# Substitutions in a minibinder against an NTF2 fold immunity protein

The target was an NTF2 fold immunity protein domain-containing protein from Pseudomonadota.

Target sequence: MESVERLRCFIEDMLEWETSFGSKRRAHQREMPDDQEGRLCLVQDNREKLLGIFEKHLSSSALATTAQARLSTMGTARPPEYAQLIVEGTEAQVGKKVYIETYNEKSIVSRRRYSMVFDGEDSRVDAIYAWRESSDKWEKMRAI

Starting binder sequence: MKDLKPYGEHAEELRSMLGLVKNAFSEIERERAQRELRHYADRALPPDLQARFKREFGDYLPKN

In silico complex, binder last:
Amino acid sequence: MESVERLRCFIEDMLEWETSFGSKRRAHQREMPDDQEGRLCLVQDNREKLLGIFEKHLSSSALATTAQARLSTMGTARPPEYAQLIVEGTEAQVGKKVYIETYNEKSIVSRRRYSMVFDGEDSRVDAIYAWRESSDKWEKMRAI
Amino acid sequence: MKDLKPYGEHAEELRSMLGLVKNAFSEIERERAQRELRHYADRALPPDLQARFKREFGDYLPKN
């Protein structure tokens, strides 16, 4: 799978997960605030779904690092963090990696860059970077 | 808890998110819930309600 297509599919799966889980978690808190067991089950079910998305799209390096951070926090946002648009014309090969930028005007970190690596013929999401205006540089994010 | 009626259509969502902060299982979950609450306040609330929310519920928001 080519890099831009891989990234697009990853972002789509993450957006669906983020909006579905976030909505369900908030609704459960409204409707059943005292049901701790149900809340834990909901979180665990959606952690398994998130892990499935990561296994489908991420490199082994990302699975071992930034994916584990996200699986630990299970963070979601509203408006959603993964409502990201791939910025056309930003795909660039630098050595063995391909870099692609995205934009989300409604995110605090609006400009992001993904590095893609190859597992054979298959492109995989390897890391995510945030543009830091104060330092004019890309900084690697701890969690994907 | 302070009255959420002034927040109109946002009241139910804010109640849920404040509850997620209050009922977090761990420090990691509490910090996640606080960041999500700040994000909602900054990105979904109109400016007058943002200012009001930060005054009334600042203790629920992350320190940084």

None of these binders was made or assayed, so every structure and binding effect described here is a computed prediction.

## Step 1: E13Q

Under E13Q, predicted affinity for the target went down. Glu13, on the binder's first helix, had formed salt bridges with target Arg26 and Arg78, and the glutamine variant could not be placed reliably. Glutamine has nearly the same shape, so the missing charge was the likely cause. The starting design remained the template for the next substitution.

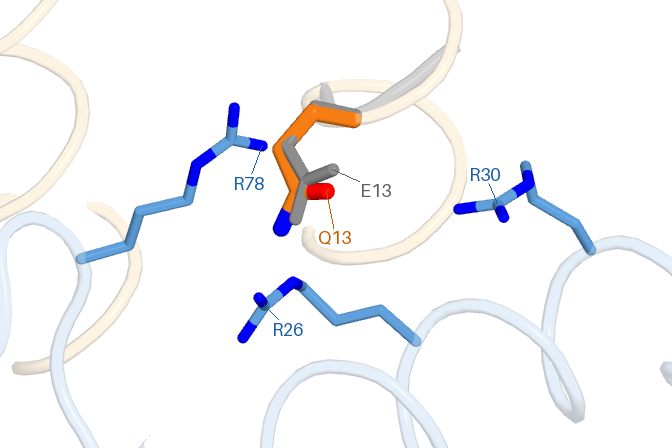
E13Q overlaid on the template's pose, with the old side chain gray, the new one orange, and target Arg26, Arg30 and Arg78 blue. Throughout, dashed lines are the polar contacts of just the one model drawn; the text follows the consensus of the predictions, so the two can differ.

## Step 2: F25Q

In this binder, F25Q reduced predicted binding. Phe25, in the loop between the binder's helices, had rested against target Gln36, Arg39 and Leu40. With glutamine no clear binding mode emerged, leaving no new contacts to explain the loss, and the template kept Phe25.

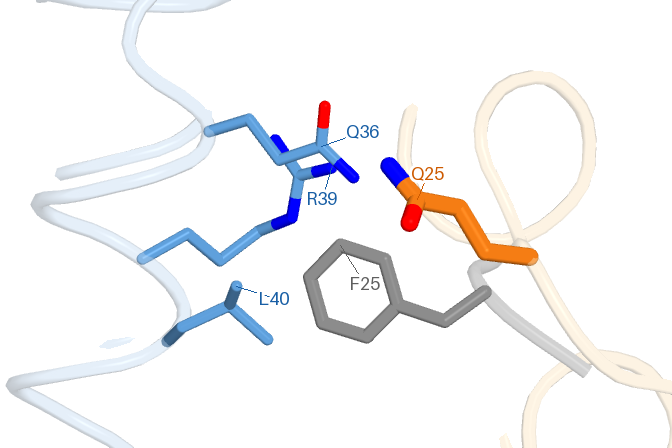
F25Q overlaid on the template's pose, beside target Gln36, Arg39 and Leu40.

## Step 3: S16R

The S16R variant's computed affinity sank below the template's. Ser16, on the first helix, had fitted against target Arg26 and Arg30, hydrogen bonding to Arg30 and the Arg26 backbone. The variant's placement was uncertain, plausibly because a long cation suited neither the space nor its positive neighbours. Serine stayed.

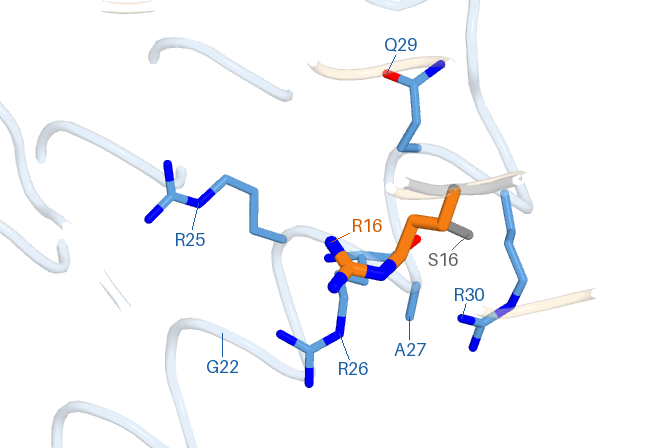
S16R overlaid on the template's pose, among target Arg25, Arg26, Gln29 and Arg30.

## Step 4: R32S

Under R32S, predicted affinity went up sharply. Arg32, on the binder's second helix, had pressed against target Gly75 and Arg25, putting like charges close together. Serine only grazed target Thr73, Met74 and Gly75, while binder Glu36 traded a hydrogen bond to the target's Thr76 backbone for a salt bridge with target Arg26. Relief of repulsion probably explained much of the gain. This variant became the template.

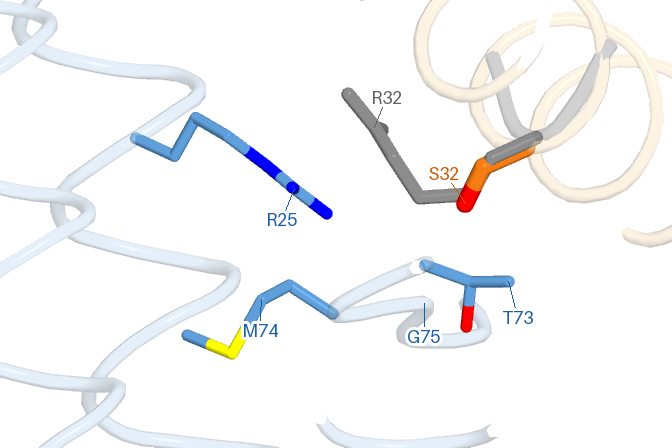
R32S beside target Arg25, Thr73, Met74 and Gly75.

## Step 5: N23D

N23D greatly reduced modelled binding and was not kept. Asn23, at the end of the first helix, had hydrogen bonded through its backbone to target Arg39. Aspartate retained that bond and added one to target Gln29. Elsewhere, binder Gly19, Leu20 and Glu36 gained contacts, while binder Ile28 came away from target Thr73. These changes did not readily account for so large a loss.

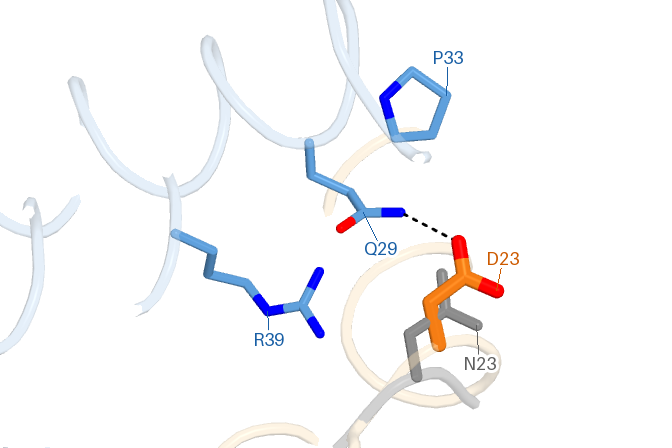
N23D beside target Gln29, Pro33 and Arg39.

## Step 6: E13D

The E13D variant's predicted affinity rose above the template's. Like glutamate, Asp13 paired with target Arg26 and Arg78 and lay against Arg78. Taken with E13Q, this suggested that the position needed a negative charge. The contacts did not show why the shorter acid did better, though it may have had less flexibility to lose on binding. Asp13 was carried forward.

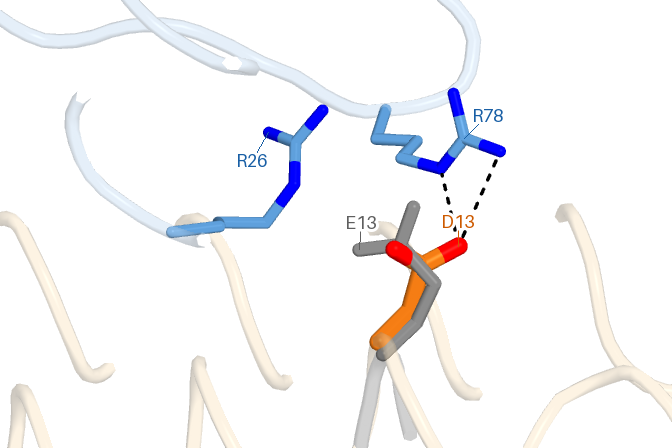
E13D beside target Arg26 and Arg78.

## Step 7: E12Y

Under E12Y, computed affinity fell steeply. In the template, Glu12 on the first helix lay along target Arg30 and formed a salt bridge with it. The tyrosine variant gave no dependable complex, suggesting that a neutral ring could not stand in for that charge pair. Glu12 was retained.

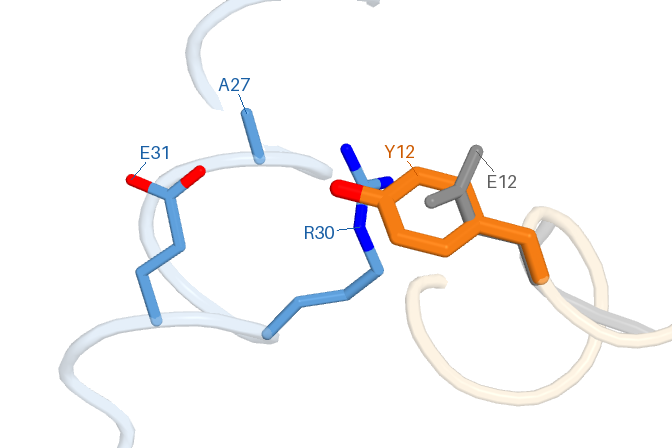
E12Y overlaid on the template's pose, near target Ala27, Arg30 and Glu31.

## Step 8: H39Q

In this binder, H39Q severely weakened predicted binding. His39, on the second helix, had nestled against target Ala77, Arg78 and Ser107 and hydrogen bonded to the Pro79 backbone. Glutamine kept the bond but leaned on target Ile108 instead. Binder Glu36 and Tyr40 gained contacts, but Asp13 lost its salt bridge to target Arg26, and binder Arg43 lost its hydrogen bonds to the target backbone. The ring may have set the seating of the wider interface, and it stayed in the template.

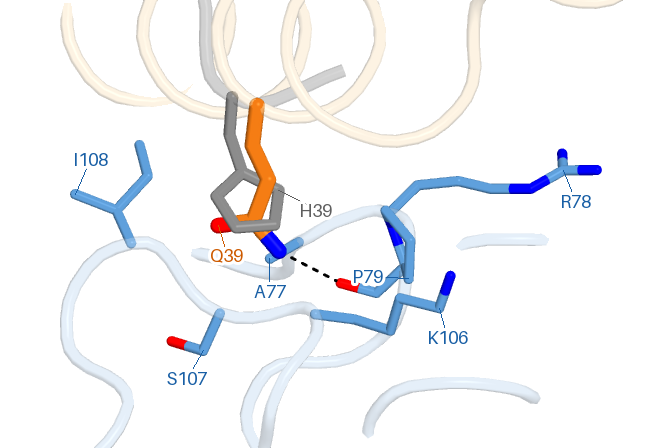
H39Q among target Ala77, Arg78, Pro79, Ser107 and Ile108.

## Step 9: E36P

The E36P variant's expected affinity sank far below the template's. Glu36, on the second helix, had made a salt bridge with target Arg26 and a hydrogen bond with target Thr76. Proline could supply neither and probably distorted the helix as well. The variant had no well-defined placement and was dropped.

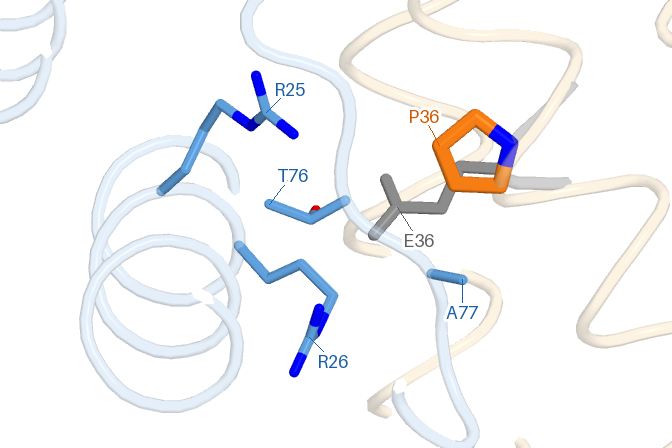
E36P overlaid on the template's pose, near target Arg25, Arg26, Thr76 and Ala77.

## Step 10: E29L

Under E29L, predicted affinity went down heavily. Glu29, early in the second helix, had formed a salt bridge with target Arg39, and with leucine the bound arrangement became uncertain. A hydrophobic side chain apparently could not make up for the ion pair, so glutamate remained.

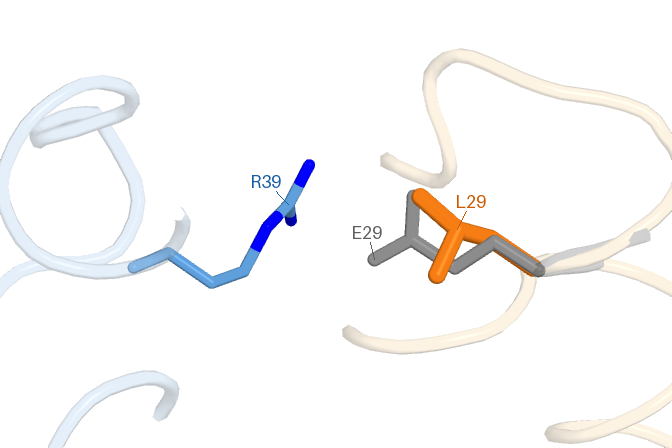
E29L overlaid on the template's pose, beside target Arg39.

## Step 11: N23S

N23S did not appreciably alter modelled binding. Serine preserved the bond from the binder backbone to target Arg39 and added side-chain hydrogen bonds to target Gln29 and Arg39. As with aspartate here, extra hydrogen bonding brought no benefit, and the template kept Asn23.

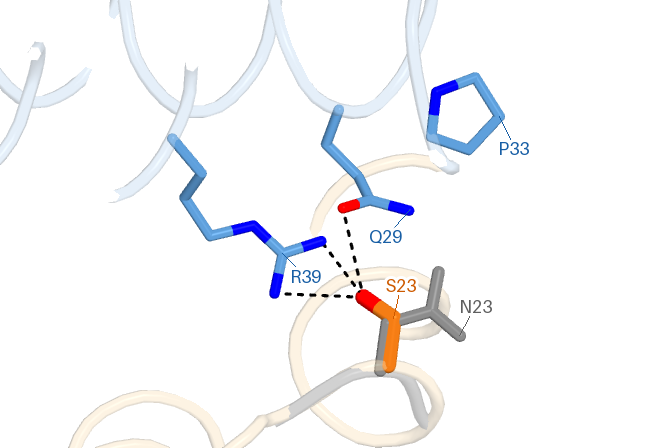
N23S beside target Gln29, Pro33 and Arg39.

## Step 12: R43I

The R43I variant's computed affinity climbed above the template's. Arg43, late in the second helix, had hydrogen bonded to the backbone of target Glu105 and Lys106 and touched Lys106 and Ile108. Isoleucine gave up those bonds and settled against target Pro79, Lys106, Ser107 and Ile108. Nonpolar packing probably suited this patch better, and removing a positive charge beside the lysine may have helped. Ile43 joined the template.

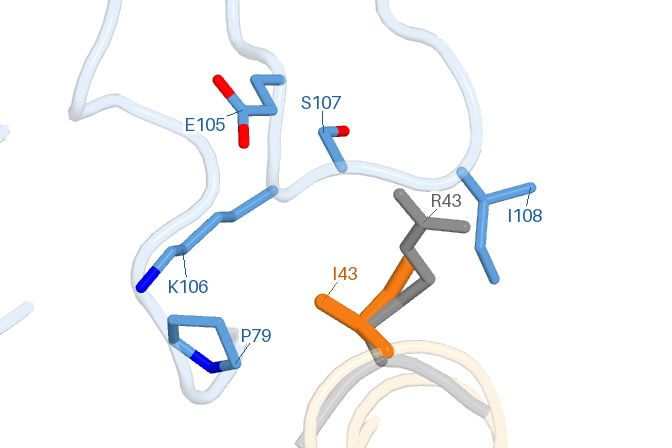
R43I among target Pro79, Glu105, Lys106, Ser107 and Ile108.

## Step 13: A44I

Under A44I, predicted affinity dropped sharply. Ala44, on the second helix, had just brushed target Pro79, and the isoleucine variant could not be positioned with any certainty. There may have been too little room for a branched side chain. Alanine was kept.

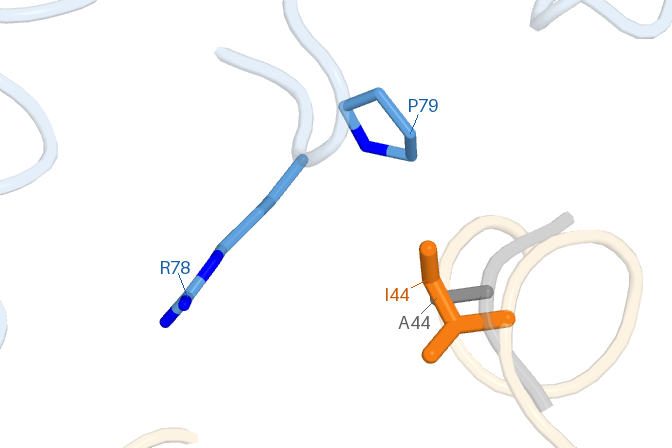
A44I overlaid on the template's pose, beside target Arg78 and Pro79.

## Step 14: F25Y

In this binder, F25Y left predicted binding about the same. The loop's Phe25 had lain against target Gln36 and Arg39, whereas tyrosine touched only Gln36. Ring contact with that arginine therefore seemed dispensable. The template was unchanged.

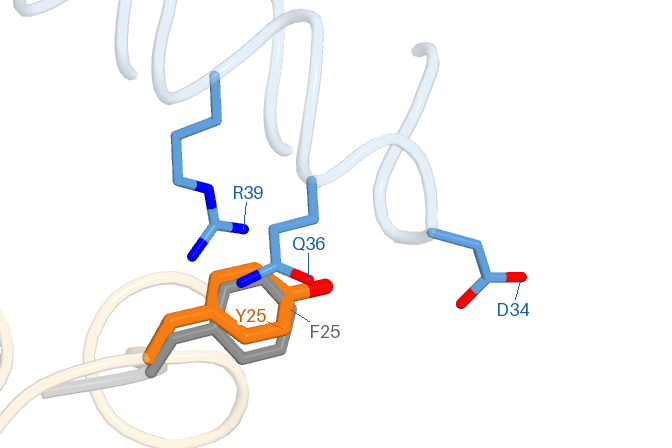
F25Y near target Asp34, Gln36 and Arg39.

## Step 15: R15Y

The R15Y variant's modelled affinity stayed roughly level with the template's. Arg15, on the first helix, had made no consistent contact with the target. Tyrosine reached target Arg30, but the contact was perhaps too peripheral to matter, and the substitution was not adopted.

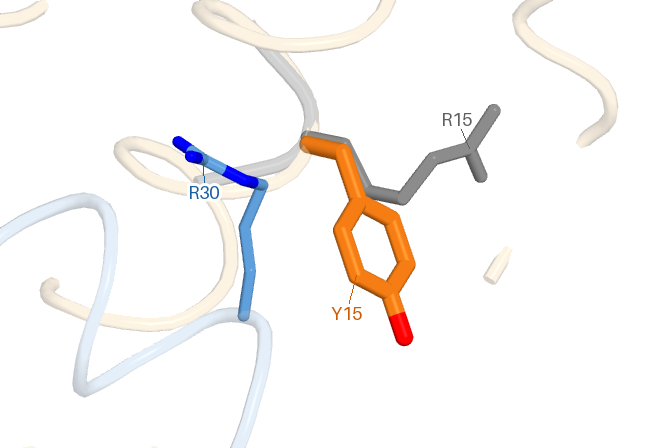
R15Y beside target Arg30.

## Step 16: H39R

Under H39R, computed affinity fell a long way. Binder His39 had sat against target Ala77, Arg78 and Ile108, and with arginine no convincing complex formed. Repulsion from Arg78 may have contributed, but neutral glutamine had also done badly, pointing to the fit of the ring itself. Histidine again stayed.

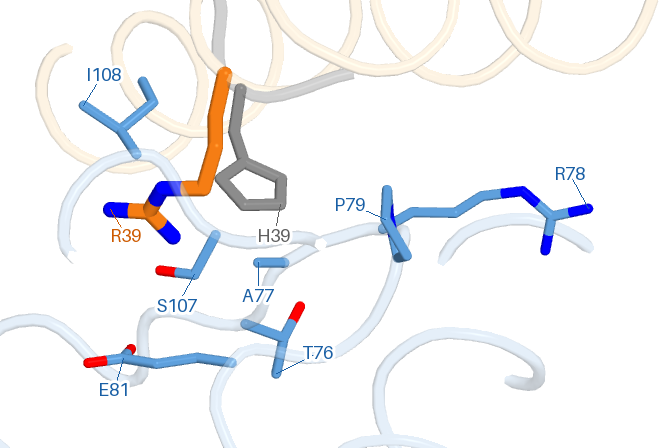
H39R among target Ala77, Arg78, Pro79, Glu81 and Ile108.

## Step 17: S16H

S16H strongly reduced predicted binding and was set aside. Where Ser16 had hydrogen bonded to target Arg30 and the Arg26 backbone, histidine left the binder without a reliable seat. Arginine and histidine are both much larger than serine, so crowding was the simplest shared explanation.

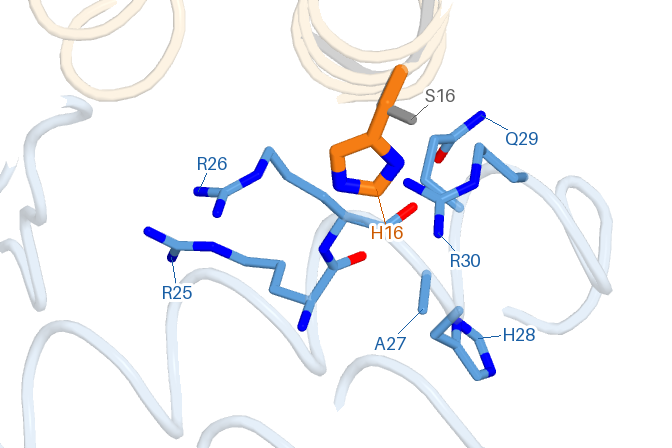
S16H overlaid on the template's pose, among target Arg25, Arg26, Gln29 and Arg30.

## Step 18: E29K

The E29K variant's predicted affinity ended up far below the template's. Binder Glu29 had paired with target Arg39, but the variant adopted a different pose, with Lys29 forming salt bridges to the target's own Asp13 and Glu16. Together with E29L, this suggested that the acid helped anchor the binder at its original site. The template kept Glu29.

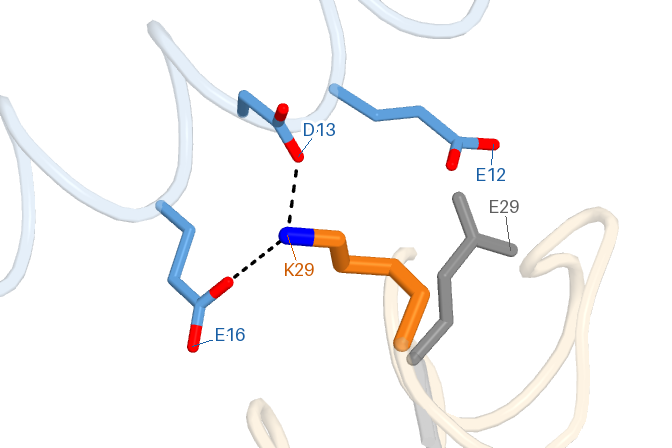
E29K with the earlier binder overlaid on the new pose, beside target Glu12, Asp13 and Glu16.

## Step 19: F25D

Under F25D, expected affinity held about steady. In place of the ring's packing against target Gln36 and Arg39, aspartate hydrogen bonded to Gln36, formed a salt bridge with Arg39 and touched target Leu40. Charge pairing may have compensated in a way that glutamine could not, although F25Q was tried on an earlier template. Phe25 remained.

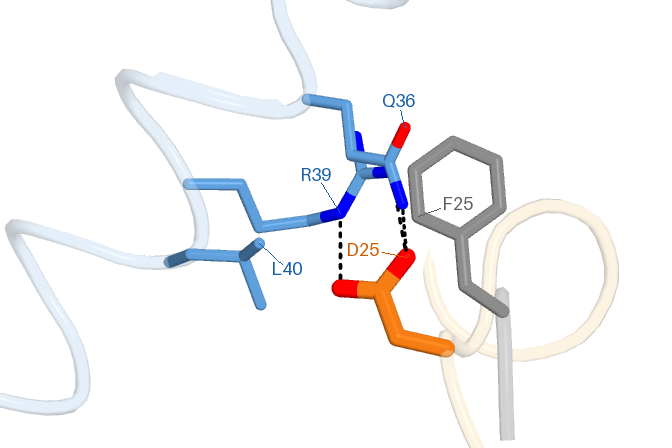
F25D beside target Gln36, Arg39 and Leu40.

## The final design and what the target wants

The best design carried R32S, E13D and R43I. It was predicted to bind far better than the start, with a confidently modelled interface.

Final binder sequence: MKDLKPYGEHAEDLRSMLGLVKNAFSEIERESAQRELRHYADIALPPDLQARFKREFGDYLPKN

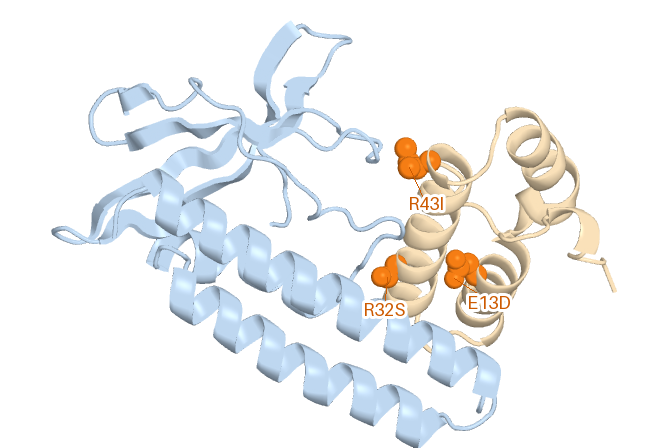
The final complex, with the target pale blue, the binder pale orange, and the substituted Asp13, Ser32 and Ile43 side chains as orange spheres.

The predictions favored a binder that met this arginine-rich surface with acids: Glu12 against target Arg30, Asp13 against Arg26 and Arg78, Glu29 against Arg39, and Glu36 against Arg26. They also favored small polar side chains where the helices approached the target backbone, with Ser16 bonding to target Arg26 and, in the final complex, Ser32 to target Thr73. Around target Pro79 and Ile108, the preferred binder residues were the ring of His39, a hydrophobic Ile43 and a small Ala44. Binder Met17, Leu20, Ile28 and Tyr40 added packing but were never varied.

There was more latitude at binder position 25, which accepted an aromatic ring or aspartate, though glutamine did worse. Position 15 tolerated tyrosine, and position 23 tolerated serine but not aspartate, so acids were not welcome everywhere. The predictions argued against removing the paired acids, placing arginine next to the target's positive charges, adding bulk at 16 or 44, replacing His39, and putting proline at 36 in the second helix.